The target is the bacterial large ribosomal subunit protein uL24.

Target sequence: MKIRVGDNVIVRTGKDRGKSGVVSKIYIAQEKVLVEGVNAKIKHVKGRDGVPGDRTEIFVPIHISNVSVVDPKSGKPTRVGYLVDAKGAKTRVAKKSGQAITKAAAAKKEAPKKEASKKEVKKIKA

Starting antibody Fv, numbered sequentially along each chain: VH: EVQLQQSGAELVRAGSSVKMSCKASGYTFTSYGMNWVKQRPGQGLEWIGYIYPLYDLIKYNEKFKGKTTLTVDKSSSTAYMQLRSLTSEDSAVYFCARRSYSKSSFALGYWGQGTTLTVSS VL: DIQMTQTTSSLSASLGDRVTISCRASQDIFSNLNWYQQKPDGTVSLLIYYASNLLSGVPSRFSGSGSGTDYSLTISNLEQEDIATYFCQQNFIFPWTFGGGTKLEIK

All structures and binding outcomes here are computed predictions, not laboratory measurements.

## Variant 1

VL Ile93 rests against target Val70 and Gly75. What does p.Ile93Leu do?

Result: Predicted affinity increases, making this the running best. Leucine keeps both contacts while the pose shifts, so its different branching may simply fit better.

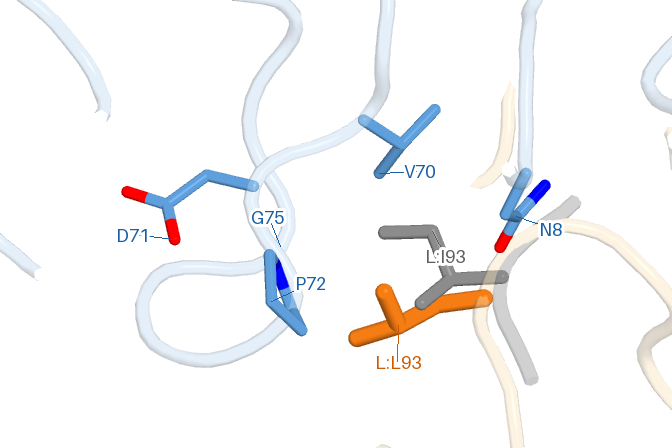
VL p.Ile93Leu, old side chain gray and new orange, with target residues including Val70 and Gly75 in blue. Throughout, dashed lines are the polar contacts of just the one model drawn; the text counts only contacts that most of the models share.

## Variant 2

VH Ile58 grazes target Ala105 and Lys108. How does the polar change p.Ile58Gln fare?

Result: Predicted affinity holds steady, and the change is dropped. Glutamine contacts target Ala105 through Ala107 and hydrogen-bonds to their backbone, perhaps only replacing bonds to water.

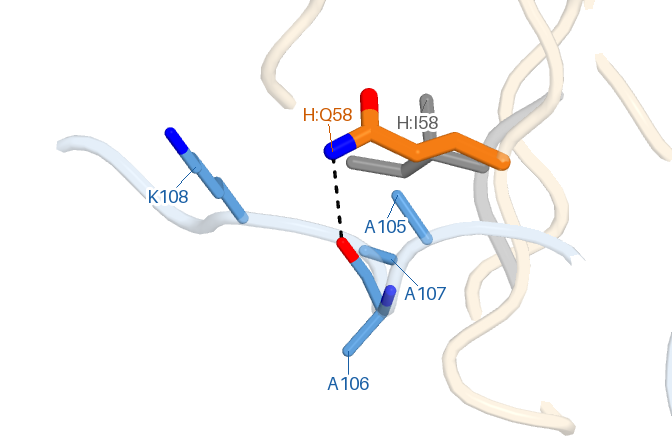
VH p.Ile58Gln with target Ala105 through Lys108.

## Variant 3

VH Arg99 forms salt bridges with target Glu36 and Glu57 and lies against Phe59. What follows from p.Arg99His?

Result: Predicted affinity decreases sharply, so arginine stays. No reliable pose emerges. Histidine, shorter and mostly neutral, probably cannot satisfy this acidic patch.

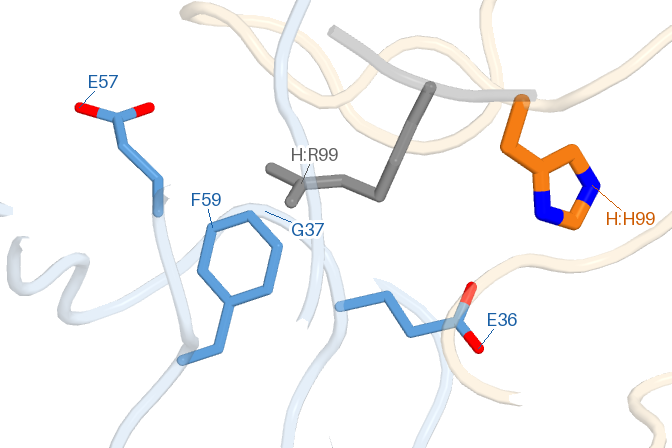
VH p.Arg99His with target Glu36, Glu57 and Phe59.

## Variant 4

VH Ser105 hydrogen-bonds to the backbone of target Glu36. What is the effect of p.Ser105Gln?

Result: A large decrease in predicted affinity rules it out. The complex cannot be modelled confidently, and glutamine may be too long to sit so near the target backbone.

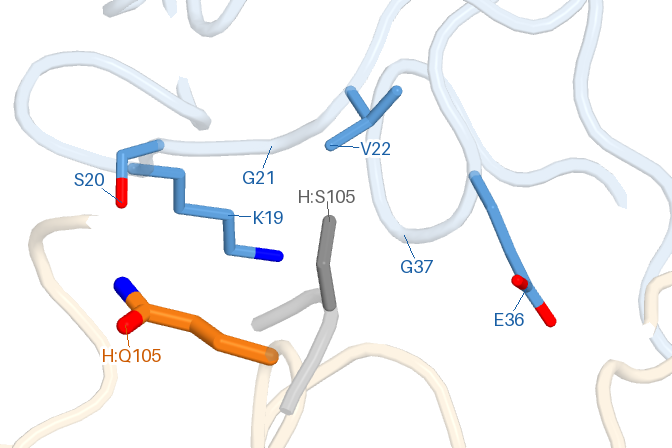
VH p.Ser105Gln with target Ser20 and Glu36.

## Variant 5

VH Gly26 brushes target Asp54, VH Arg99 pairs with the two target glutamates, and VH Phe106 covers target Val22. What happens with p.Gly26Val/p.Arg99Leu/p.Phe106Gly?

Result: Predicted affinity decreases greatly, and the set is discarded. The pose is uncertain. Losing a charge and an aromatic ring could both matter, but their effects are not separated.

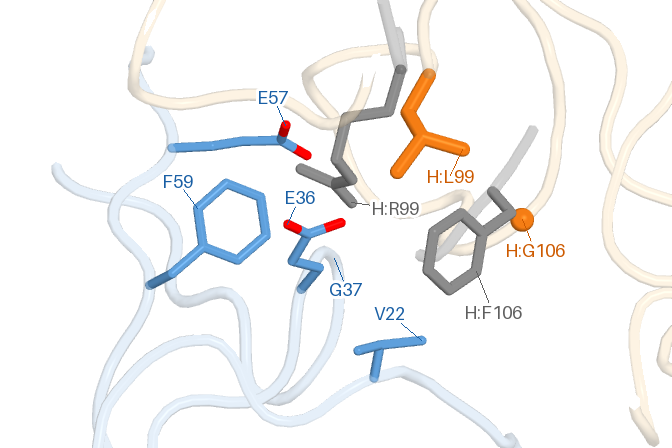
VH p.Arg99Leu/p.Phe106Gly with target Val22, Glu36 and Glu57.

## Variant 6

How does p.Arg99Thr fare in VH, where arginine meets target Glu36, Glu57 and Phe59?

Result: The running best stands, as predicted affinity decreases steeply. No dependable pose is found. Like histidine and leucine, threonine lacks arginine's reach and full positive charge, the likely shared problem.

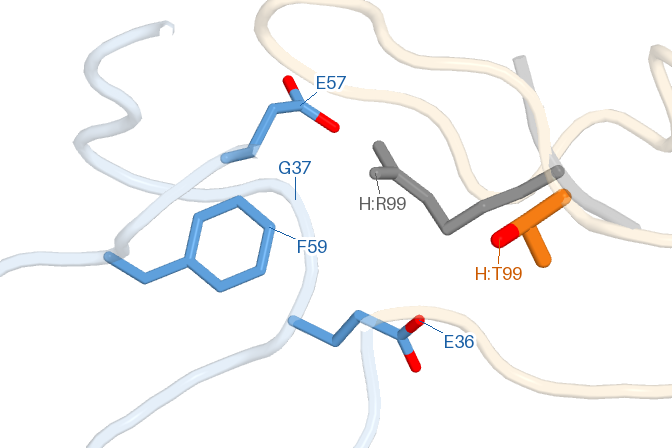
VH p.Arg99Thr laid onto the earlier design's pose, with target Glu36, Glu57 and Phe59.

## Variant 7

VH Thr28 has no stable target contact. What does p.Thr28Ser do?

Result: Predicted affinity is essentially unchanged, and threonine stays. Serine finds no steady partner either, suggesting that the lost methyl group matters little.

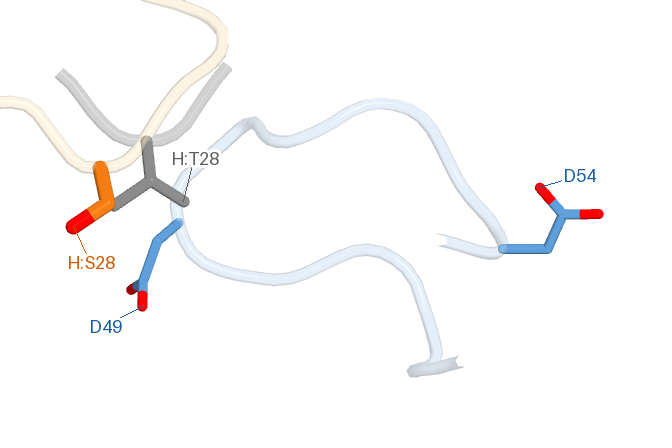
VH p.Thr28Ser with target Asp49 and Asp54.

## Variant 8

In VH, Thr28 lacks a steady partner, Tyr32 skims target Thr56 and Glu57, and Lys103 skims target Gly37 and Glu57. What comes of p.Thr28Val/p.Tyr32Arg/p.Lys103Gly?

Result: Predicted affinity increases, and all three changes enter the running best. VH Arg32 forms a salt bridge with target Glu57, hydrogen-bonds to its backbone and leans on target Phe59. VH Val28 remains unengaged, and VH Gly103 only brushes target Lys19 and Gly37. The pose shifts, and VH Arg99 loses its bridge to target Glu36. Added positive charge near the acidic patch is a plausible cause, though no change is isolated.

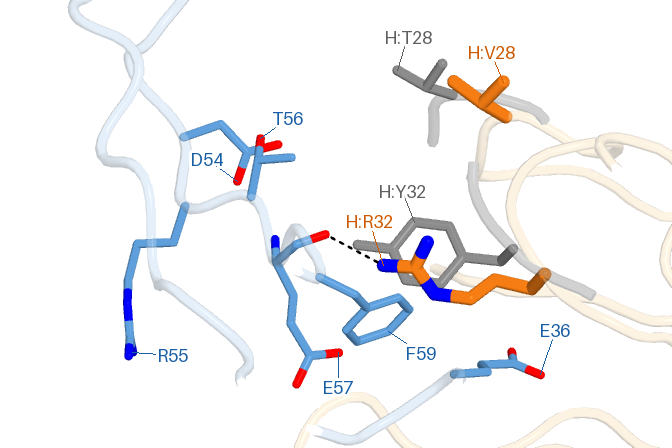
VH p.Thr28Val/p.Tyr32Arg with target Asp54, Glu57 and Phe59.

## Variant 9

VH Leu57 lightly touches target Val5, Gly6 and Val22 through Ser24. How does p.Leu57Ile compare?

Result: Leucine stays, because predicted affinity decreases. Isoleucine settles against target Val5 and Ser24, but the pose moves, parting VH Arg32 from target Phe59 and VH Tyr52 from target Ser24. Those losses may outweigh the local gain.

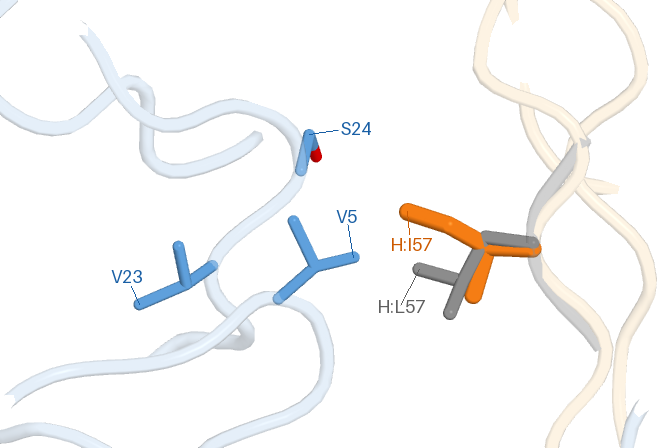
VH p.Leu57Ile, the old binder laid onto the new pose, with target Val5, Val23 and Ser24.

## Variant 10

VH Ser102 grazes target Glu57, VH Ser105 bonds to the target Glu36 backbone, and VL Leu93 meets target Val70 and Gly75. What follows from VH p.Ser102Arg/p.Ser105Gly with VL p.Leu93Gln?

Result: Predicted affinity decreases sharply, and the combination is dropped. With no trustworthy pose, a lost serine hydrogen bond or poorer hydrophobic packing are only possible explanations.

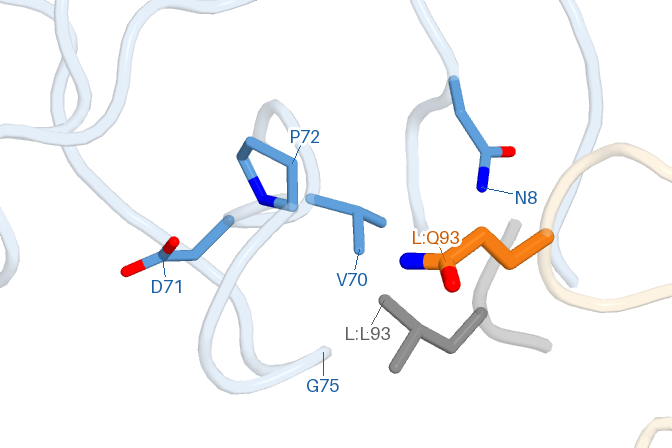
VL p.Leu93Gln with target Val70 and Gly75.

## Variant 11

VH Ser102 makes only glancing contact with target Glu57. What does p.Ser102Arg do alone?

Result: An increase in predicted affinity gives a new running best. Arginine lies against target Ile42, and its backbone hydrogen-bonds to target Glu57, apparently outweighing repulsion from nearby target Arg55. Variant 10's loss therefore probably involves one or both of its other changes.

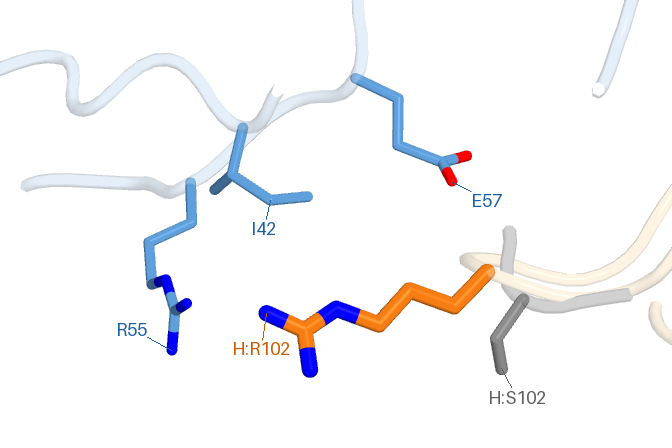
VH p.Ser102Arg with target Ile42, Arg55 and Glu57.

## Variant 12

The backbone of VL Asn91 hydrogen-bonds to target Ser20. What happens with p.Asn91Ser?

Result: Predicted affinity decreases greatly, so asparagine remains. Serine hardly reaches target Ser20. Although VL Leu93 gains contact with target Val70, VH Arg99, Tyr101 and Arg102 each lose an interaction. The asparagine side chain may help position both its own backbone and that VH loop.

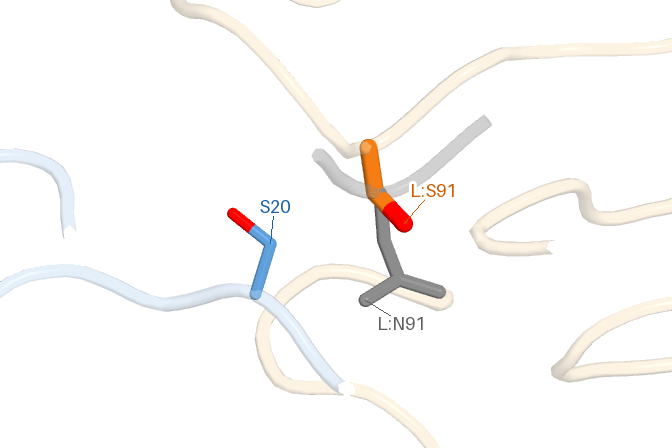
VL p.Asn91Ser with target Ser20.

## Variant 13

VH Ala107 makes no lasting target contact. How does p.Ala107Ser fare?

Result: Predicted affinity stays level, and alanine is retained. The added hydroxyl finds no steady target partner, which likely explains the indifference.

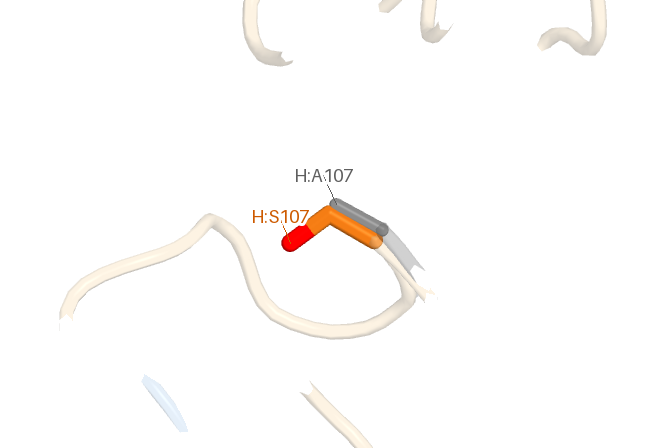
VH p.Ala107Ser, with no target residue close enough to draw.

## Variant 14

VL Phe30 sits against target Ile10 and Pro77. What is the effect of p.Phe30Tyr?

Result: With predicted affinity about the same, the running best stands. Tyrosine keeps both contacts, suggesting that the shared aromatic ring does the work.

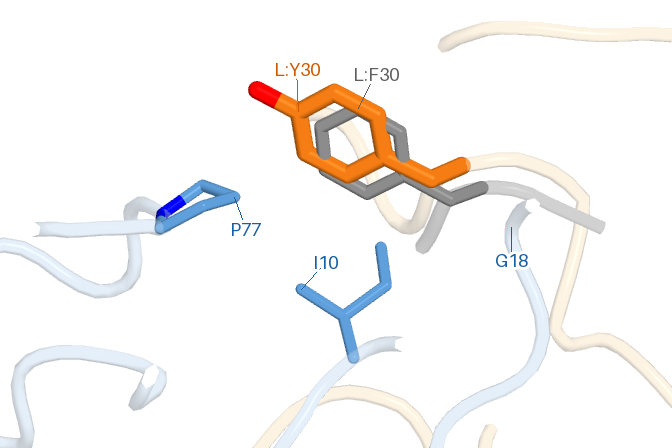
VL p.Phe30Tyr with target Ile10, Gly18 and Pro77.

## Variant 15

VH Arg32 engages target Glu57 and Phe59, VH Arg102 engages target Ile42 and Glu57, and VL Asn91 bonds to target Ser20. What comes of VH p.Arg32Tyr/p.Arg102Ser with VL p.Asn91Ser?

Result: Predicted affinity decreases, and none is kept. VH Tyr32 still bonds to the target Glu57 backbone but misses Phe59, VH Ser102 disengages, and VL Ser91 only skims target Ser20. The decrease is milder than with VL p.Asn91Ser alone, possibly because the shifted pose restores the bridge between VH Arg99 and target Glu36.

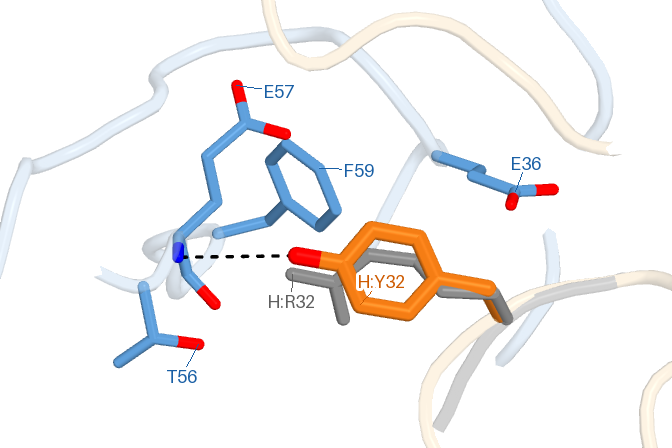
VH p.Arg32Tyr with target Glu36, Glu57 and Phe59.

## Variant 16

VL Ser31 has no consistent target partner. What does p.Ser31Asn do?

Result: Predicted affinity scarcely moves, so serine stays. Asparagine is equally unengaged, so this position probably contributes little.

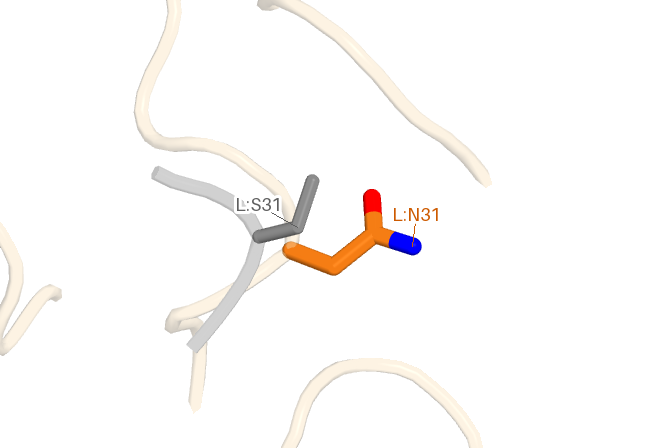
VL p.Ser31Asn, with no target residue near enough to show.

## What the predictions favor

Variant 11 is the overall best, with predicted affinity far above the start. It carries VH p.Thr28Val/p.Tyr32Arg/p.Ser102Arg/p.Lys103Gly and VL p.Ile93Leu.

Final sequences: VH: EVQLQQSGAELVRAGSSVKMSCKASGYVFTSRGMNWVKQRPGQGLEWIGYIYPLYDLIKYNEKFKGKTTLTVDKSSSTAYMQLRSLTSEDSAVYFCARRSYRGSSFALGYWGQGTTLTVSS VL: DIQMTQTTSSLSASLGDRVTISCRASQDIFSNLNWYQQKPDGTVSLLIYYASNLLSGVPSRFSGSGSGTDYSLTISNLEQEDIATYFCQQNFLFPWTFGGGTKLEIK

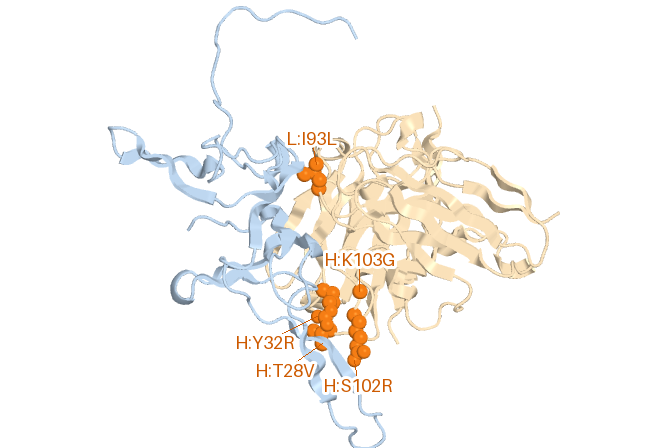
The final complex, target pale blue and binder pale orange, with side chains that differ from the start as orange spheres.

The predictions favor long, positive side chains around target Glu36, Glu57, Phe59 and Ile42, where arginine offers charge and packing together. The evidence is firmest for VH Arg99 and Arg102, while VH Arg32 is supported only in combinations. They also favor VH Ser105 against the target backbone and VL Asn91 beside target Ser20.

At the less polar contacts, leucine is preferred to isoleucine at VH 57 and VL 93, and either phenylalanine or tyrosine suits VL 30 against target Ile10 and Pro77.

The predictions argue against shorter, neutral residues at VH 99, a longer one at VH 105 and a smaller one at VL 91. Conservative changes away from the contacts offer little, and extra contacts alone do not guarantee higher predicted affinity.